Mutating a minibinder against a Post-SET domain-containing protein

The target is a Post-SET domain-containing protein from Flavobacteriales.

Target sequence: MDKPLDTFYLELVVTACQMREDNIWMQGDLEIRFNTEKPYADSDIINTEEFYNSIYSDGEFEIFSCCCGVPECSGWIKGIKVSHIDNKYIKWINLNTGKTWLFEKKRLEEGLKEIEEEVENYKKFFKEKGIDYVGYGY

Starting binder: GVELKMKIKGFVIVVEIIWDNDDDKPLILTLKPSKDDDKFDEDDEKDKKKIKKFEKKAKKIVKKFKKSDKSKEGIRKLKRKLAEAQIEFLQ

Computed backbone of the complex, before any changes:
């Protein structure tokens, strides 16, 4: 009896940031959602290197962490256990809570491809306006 | 369908666009003109005017998107226009 598939969604969120009147930049950050909901708090950080490594191999990856970077500060003491099934599905287990997701690898691959194109389009568009893009894909 | 919600949380403006599709993949766009230098005050009439101007522009952009074919290129244009509106809000 198979677990029902969860819907995986990956998005690039672009935010206009200002330090001073003459210091404006655009910042891109990844968001991950299962079944329309983020599996992490708004203050948590996605480690893109760990996330990328999880696409290519089974293992435990520190995909999410709290913004302070200290394990005692958050519930992300343990990582996400990632398993690849038949080159079609990916299973994530949050080792801190036992929460489990099963989703199509295709959704992740398509999402990443679209985001990489989106980043390049943003870089070009804002460069024409004299505004730096930073964050994901910088 | 597509729905515009304006949420103002201090210096963060969040716009959620709820995409009604059959595969339960929402399109959520978050606009966060992040400003942490004490220039922005929701009780100030000048800041209220800026927020109202942004809301009007964002609603217009979303309205045009609702009339589109919601293609991949259309979604990219929506995001670009909303990002541009964020820059205008900060200036």
């Amino acid at each position: 009896m198979d677990k029902p598939l969860d819907t995986f969604y990956l998005e690039l969120v672009v935010t206009a940031c200002q330090m001073r009147e003459d210091n404006i930049w655009m910042q891109g950050d990844l968001e991950i959602r299962f079944n329309t909901e983020k599996p992490y708090a708004d203050s948590d950080i996605i480690n893109t290197e760990e996330f990328y490594n999880s696409i290519y191999s089974d293992g435990e990856f520190e995909i999410f962490s709290c913004c302070c970077g200290v394990p005692e500060c958050s519930g992300w003491i343990k990582g996400i256990k990632v398993s690849h099934i038949d080159n079609k599905y990916i299973k994530w287990i949050n080792l801190n809570t036992g929460k489990t997701w099963l989703f199509e690898k295709k959704r992740l691959e398509e999402g990443l491809k679209e985001i990489e194109e989106e980043v390049e389009n943003y870089k070009k568009f804002f460069k024409e306006k004299g505004i730096d893009y930073v964050g994901y894909g910088y | 369908g597509v729905e515009l919600k304006m949420k103002i949380k201090g210096f963060v403006i969040v716009v959620e666009i709820i995409w009604d599709n059959d595969d339960d993949k929402p399109l959520i766009l978050t606009l966060k003109p992040s400003k942490d230098d004490d220039k922005f005050d929701e009780d100030d009439e000048k800041d209220k005017k800026k927020i109202k101007k942004f809301e009007k522009k964002a609603k217009k952009i979303v309205k045009k998107f609702k009339k589109s074919d919601k293609s991949k290129e259309g979604i990219r244009k929506l995001k670009r226009k909303l990002a541009e509106a964020q820059i205008e809000f900060l200036q």

All complexes here are computer models, and all outcomes are predictions rather than measurements.

Trial 1. Is the binder's D36V+E84D variant a weaker or stronger partner for the target?

Prediction: Stronger, it appears. Loop residue D36 has no stable contact, whereas valine rests against target M19 and W25, plausibly suiting their nonpolar surfaces, and forms a backbone hydrogen bond with target Q18. In helix 2, D84 keeps the salt bridge to target K129 and meets target F125. This variant becomes the parent.

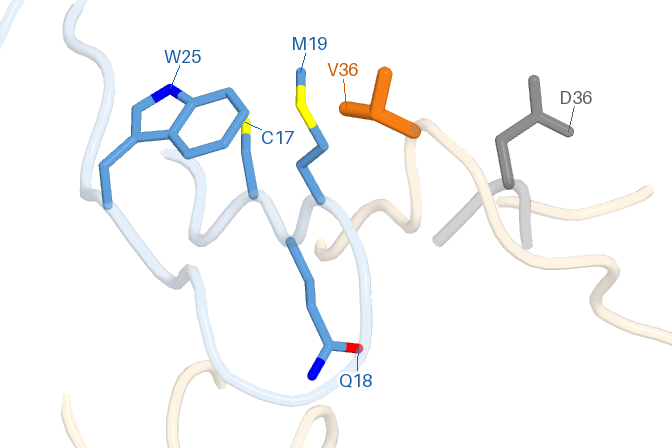
D36V beside target C17, Q18, M19 and W25, with the old side chain gray, the new orange and target residues blue. In every panel, a dashed line is a polar contact in that particular model; only those that persist from model to model count as bonds in the text.

Trial 2. Does I28W+R76N+K79L reduce the binder's hold on the target?

Prediction: Yes, greatly. In the parent, I28 in strand 3 lies against target Y9, R33 and T36; in helix 2, R76 touches target N121 and K79 pairs with target E118. Leucine cannot make that salt bridge, but without a reliably placed variant the cause is uncertain. The parent stays.

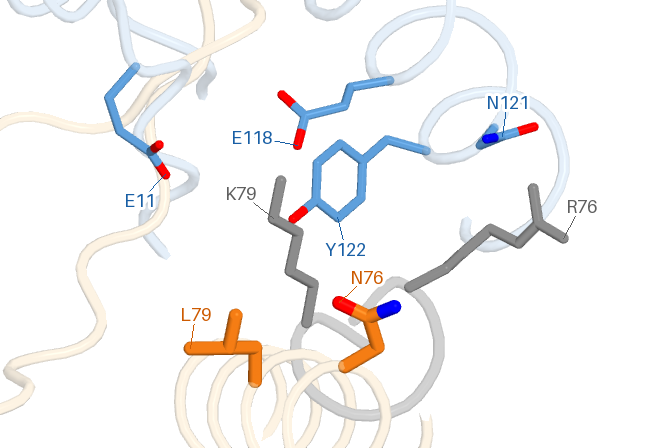
K79L and R76N on the parent's pose, near target E11, E118, N121 and Y122.

Trial 3. Would E16R+Q86E make binding worse or better?

Prediction: Much worse. The parent's Q86, in helix 2, hydrogen-bonds to the backbone of target V14 and A16, while E16 in strand 2 has no consistent partner. Glutamate lacks glutamine's hydrogen-bond donor, a possible cause that this variant's uncertain model cannot confirm. Neither mutation is kept.

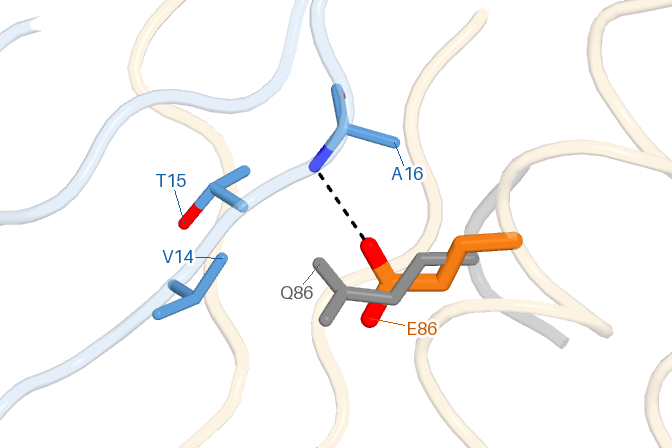
Q86E with target V14, T15 and A16.

Trial 4. Is P26Y+K79M a weaker or stronger partner?

Prediction: Far weaker, it appears, with no dependable placement. Loop residue P26 only grazes target Y9 and T36. Methionine removes the charge that pairs K79 with target E118, again suggesting that this salt bridge matters, though losing proline could also disturb the loop. The parent stands.

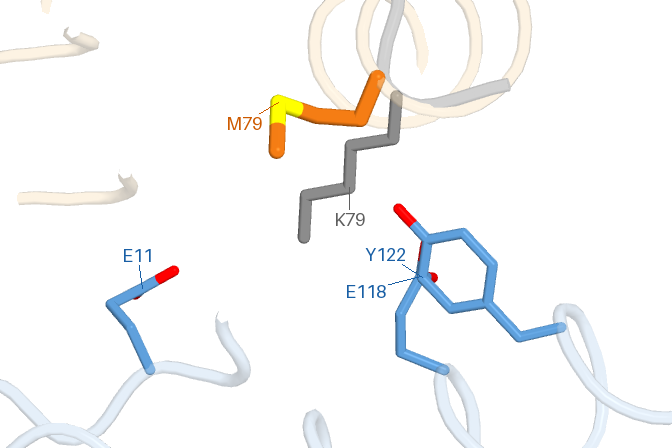
K79M with target E11, E118 and Y122.

Trial 5. Does L27E+L29E loosen the binder's hold?

Prediction: Yes, the hold is reduced. These strand 3 leucines lightly touch target Y9 and E11, respectively. Two new negative charges might repel target E11 or destabilize the strand, but the variant's position is unresolved. Both mutations are dropped.

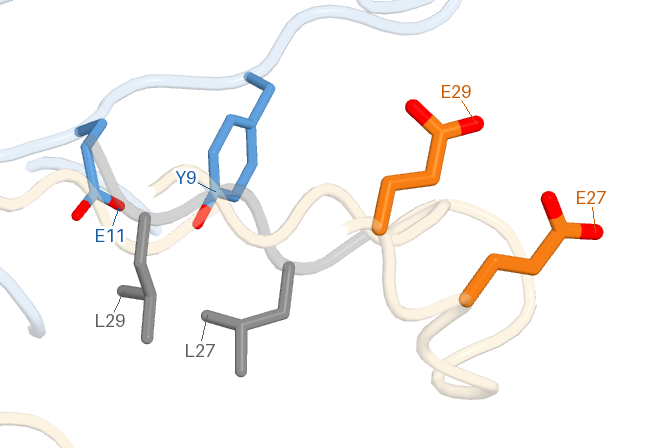
L27E and L29E on the parent's pose, beside target Y9 and E11.

Trial 6. Would D38E+Q86R worsen or improve binding?

Prediction: Worsen it greatly. Loop residue D38 makes no lasting contact, so suspicion falls on Q86. Arginine may be too long to reproduce its bonds to the backbone of target V14 and A16, although no trustworthy complex emerges. The parent remains.

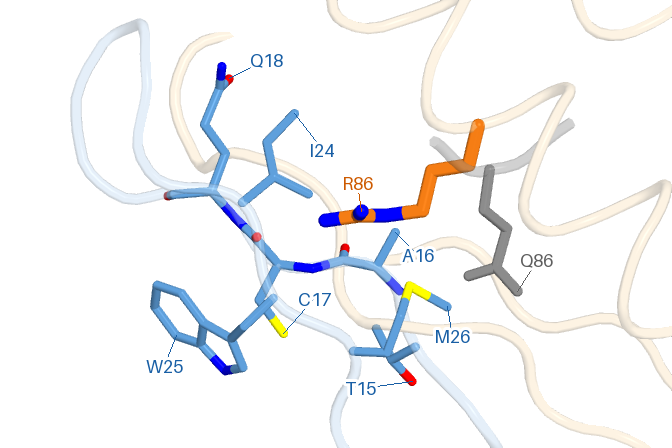
Q86R on the parent's pose, near target T15 to Q18 and I24 to M26.

Trial 7. Is K32H+S34I a weaker or stronger partner?

Prediction: Much stronger, it appears. In strand 3, K32 pairs with target E31 but sits near positive target K38; histidine gives up both and brushes target V14 and Y122. S34 has backbone bonds to target A16 and Q18, while isoleucine only skims target T15 and A16. Binder L31 and P33 gain packing against target V13. Relieved repulsion or a resettled strand may help, but the contacts do not readily explain so large a gain. Both mutations carry forward.

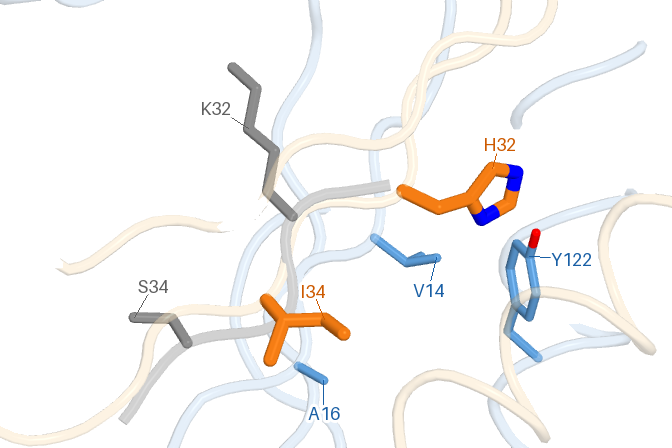
K32H and S34I near target V14, A16 and Y122, with the old binder on the new pose.

Trial 8. Does L29E+I34L reduce the hold?

Prediction: Yes, sharply. E29 gains a salt bridge to target R33, but loses L29's backbone bond to target Y9 and approaches negative target E11. Neighboring T30 loses its hydrogen bond to target E11, consistent with an unwelcome charge. L34, like I34, makes little contact. The parent is retained.

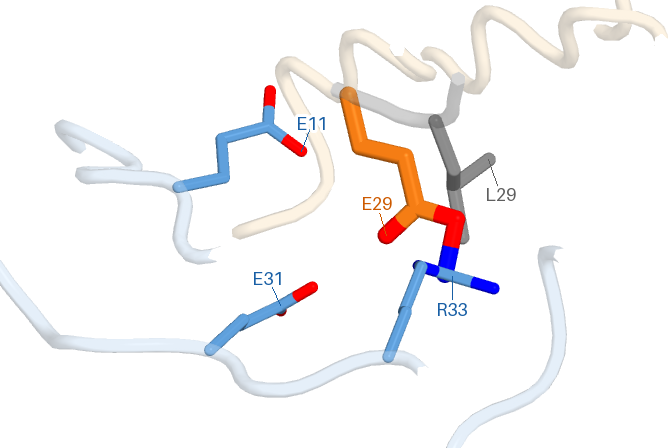
L29E near target E11, E31 and R33, with the old binder on the new pose.

Trial 9. Would K25E+I28F+K35L make binding worse or better?

Prediction: Much worse. Previously unengaged, loop position 25 gains a hydrogen bond to target T7 and a salt bridge to target R107. Position 28 grazes target Y9 either way. In strand 3, L35 keeps K35's backbone bonds but loses packing against target T15. New contacts evidently need not bring improvement, and the parent stays.

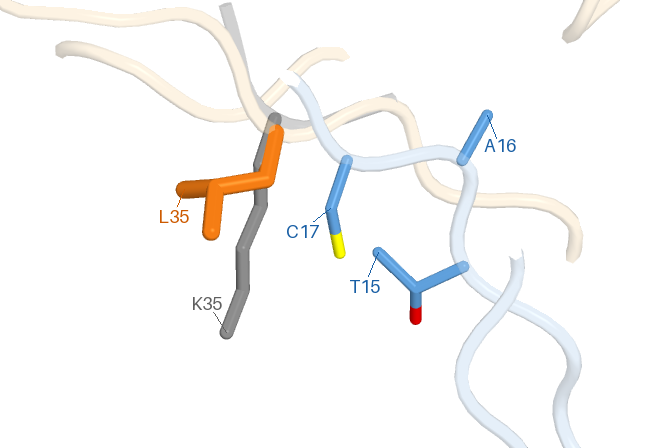
K35L with target T15, A16 and C17.

Trial 10. Is K25R+P33I+R80L a weaker or stronger partner?

Prediction: Stronger, it appears. In helix 2, R80 contacts only target F125, while leucine also reaches target N121 and Y122, plausibly suiting this aromatic patch. R25 meets target T7 and R107 despite the like charge. I33 makes less contact than P33, but neighboring H32 gains a backbone bond to target V14, perhaps because removing proline eases strand pairing. The three share the credit and enter the parent.

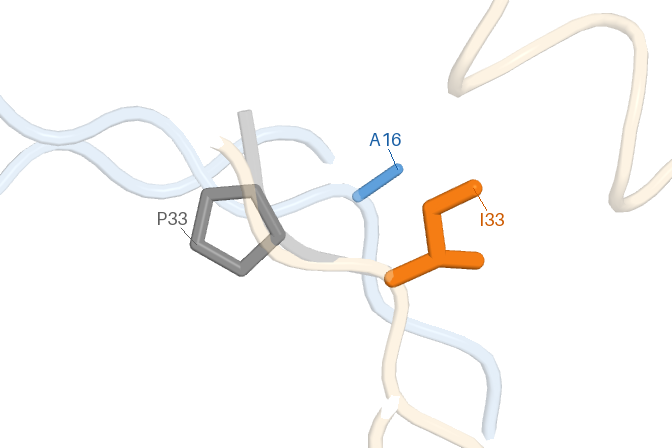
P33I beside target A16, with the old binder on the new pose.

Trial 11. Does I28F+L31F loosen the hold?

Prediction: Yes, it does. F28 keeps isoleucine's contacts with target Y9, R33 and T36, and position 31 in strand 3 still only brushes target V14. Binder I87 loses contact with target A16 as Q86 gains it, leaving no clear explanation. Neither mutation is kept.

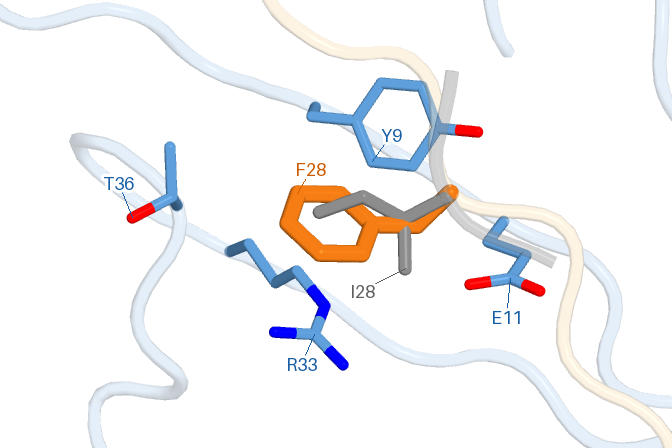
I28F with target Y9, E11, R33 and T36.

Trial 12. Would I28F+K35L worsen or improve binding?

Prediction: Worsen it greatly. F28 again preserves its contacts, and L35 adds a backbone bond to target A16 where K35 grazes target Q18. However, binder V36, D37 and I87 lose contact with target W25, R20 and A16, respectively, suggesting a cost beyond the mutated sites. The parent stands.

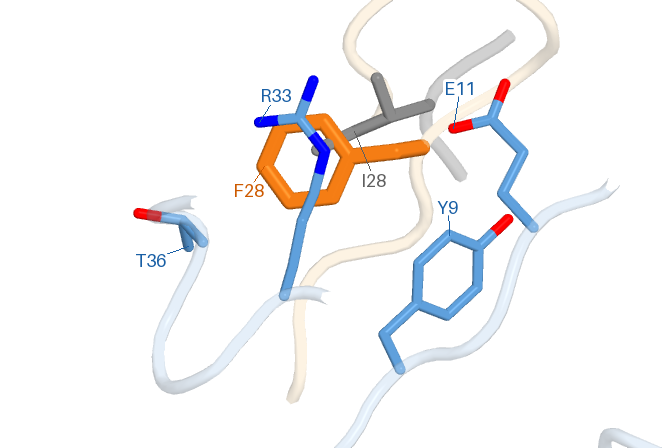
I28F among target Y9, E11, R33 and T36.

Trial 13. Is R25E+L31F+K35L a weaker or stronger partner?

Prediction: Far weaker, it appears. E25 loses arginine's contacts with target T7 and R107, positions 31 and 35 remain marginal, and V36 again leaves target W25. All three K35L variants fare badly, implicating that mutation without isolating it. The parent remains.

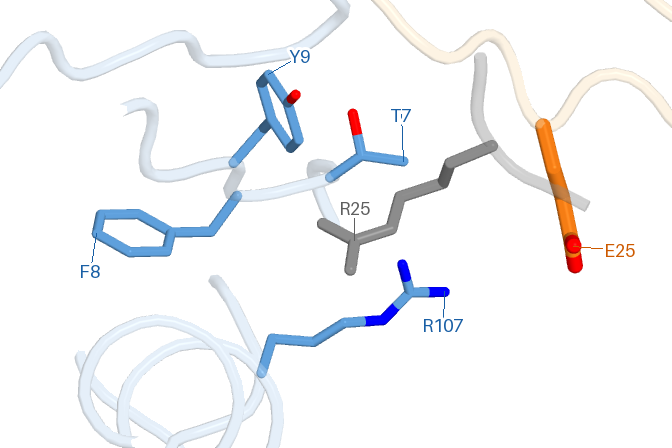
R25E with target T7, F8, Y9 and R107.

Trial 14. Does I28F+S71N reduce the hold?

Prediction: Yes, greatly. Here F28 keeps only target T36, losing target Y9 and R33, while loop position 71 has no stable contact before or after. Every I28F variant trails its parent, hinting that beta-branched isoleucine suits this strand better. Both mutations are dropped.

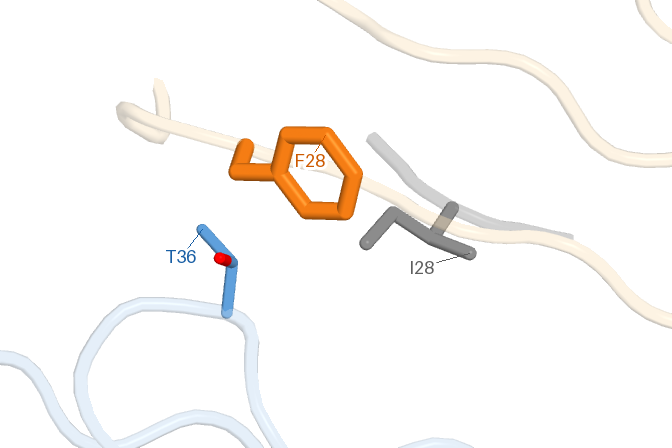
I28F beside target T36, with the old binder on the new pose.

Trial 15. Would E16D+A83G+L90M make binding worse or better?

Prediction: Much worse, with no reliable arrangement to inspect. The parent's E16 now pairs with target R33. In helix 2, A83 meets target Y122 and F126, and L90 meets target A16 to Q18 and I24. A shorter acid, a helix-loosening glycine or reshaped packing could each hurt. The parent stays.

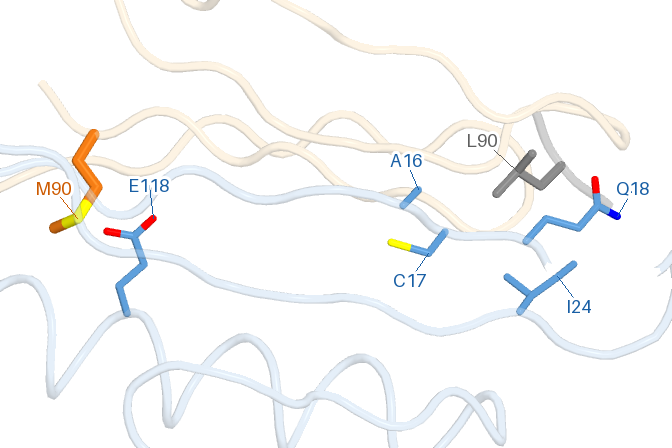
L90M on the parent's pose, with target A16, C17, Q18, I24 and E118.

Trial 16. Is I28H+L90W a weaker or stronger partner?

Prediction: Far weaker, it appears. H28 keeps its backbone bond but loses packing against target Y9 and T36. W90 gains a hydrogen bond to target A16 but loses target C17, and its bulk may displace I87 from target A16. Despite new salt bridges elsewhere, the variant is set aside.

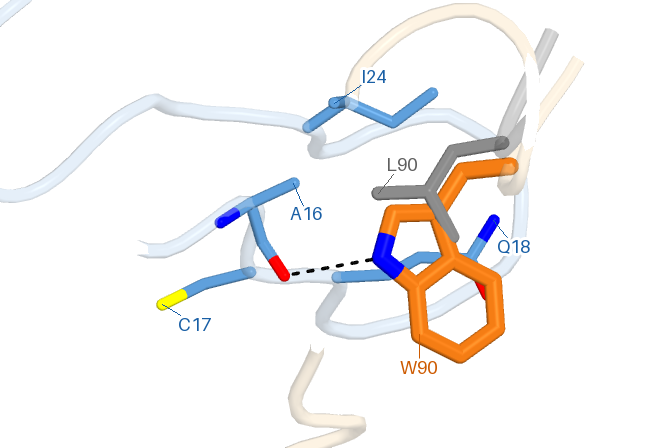
L90W with target A16, C17, Q18 and I24.

Trial 17. Does H32N+I34R+I87V loosen the hold?

Prediction: No, it is about the same. Positions 32 and 34 keep the parent's backbone bonds to target V14, A16 and Q18, which may explain the tolerance. In helix 2, the smaller V87 loses target A16 and I24 but retains nonpolar target M26, F126 and I131. The parent is unchanged.

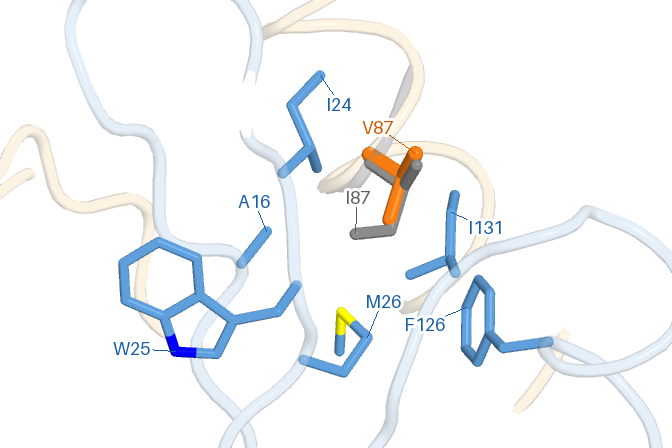
I87V with target A16, I24, W25, M26, F126 and I131.

Trial 18. Would T30F+K79R make binding worse or better?

Prediction: Worse. R79 preserves the salt bridge to target E118. In strand 3, F30 still touches target V13 but loses both of threonine's hydrogen bonds to target E11, making it the likelier cause. Neither mutation is kept.

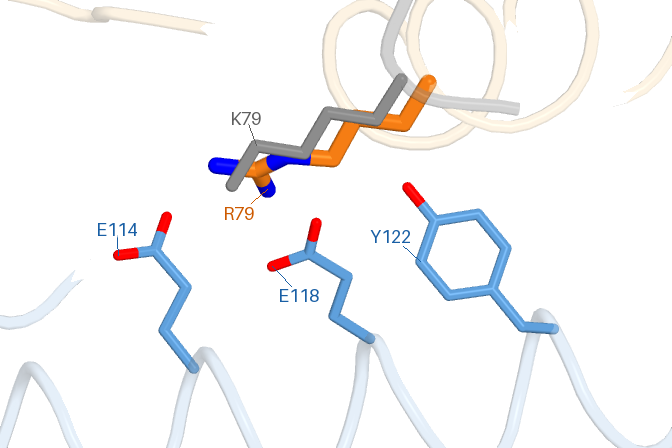
K79R with target E114, E118 and Y122.

The best design comes from trial 10 and is predicted to bind far better than the start. It carries K25R+K32H+P33I+S34I+D36V+R80L+E84D.

Final binder: GVELKMKIKGFVIVVEIIWDNDDDRPLILTLHIIKVDDKFDEDDEKDKKKIKKFEKKAKKIVKKFKKSDKSKEGIRKLKLKLADAQIEFLQ

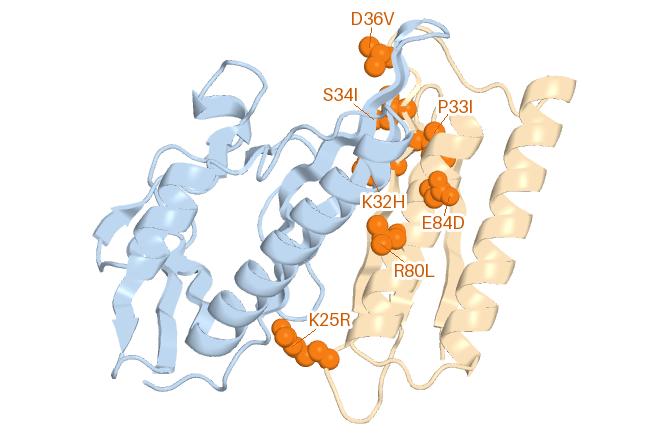
The final complex, with the target pale blue, the binder pale orange and mutated side chains as orange spheres.

The predictions favor a binder that pairs strand 3 with the target's Y9 to Q18 stretch through backbone bonds at positions 28, 30, 32 and 34, extended by loop residue V36. They favor isoleucine at 28, a hydrogen-bonding threonine at 30 and a nonpolar side chain at 36, while 32 and 34 tolerate some variation.

Along helix 2, the favored pattern is a positive charge at 79 for target E118, an acid at 84 for target K129, glutamine at 86 for the target backbone, and nonpolar residues at 80, 83, 87 and 90 covering target Y122, F125, F126, M26 and I24. Although no mutation is tested alone, the predictions argue against rings at 28, glutamate at 29, leucine at 35, an uncharged 79, a charged 86, and methionine or tryptophan at 90.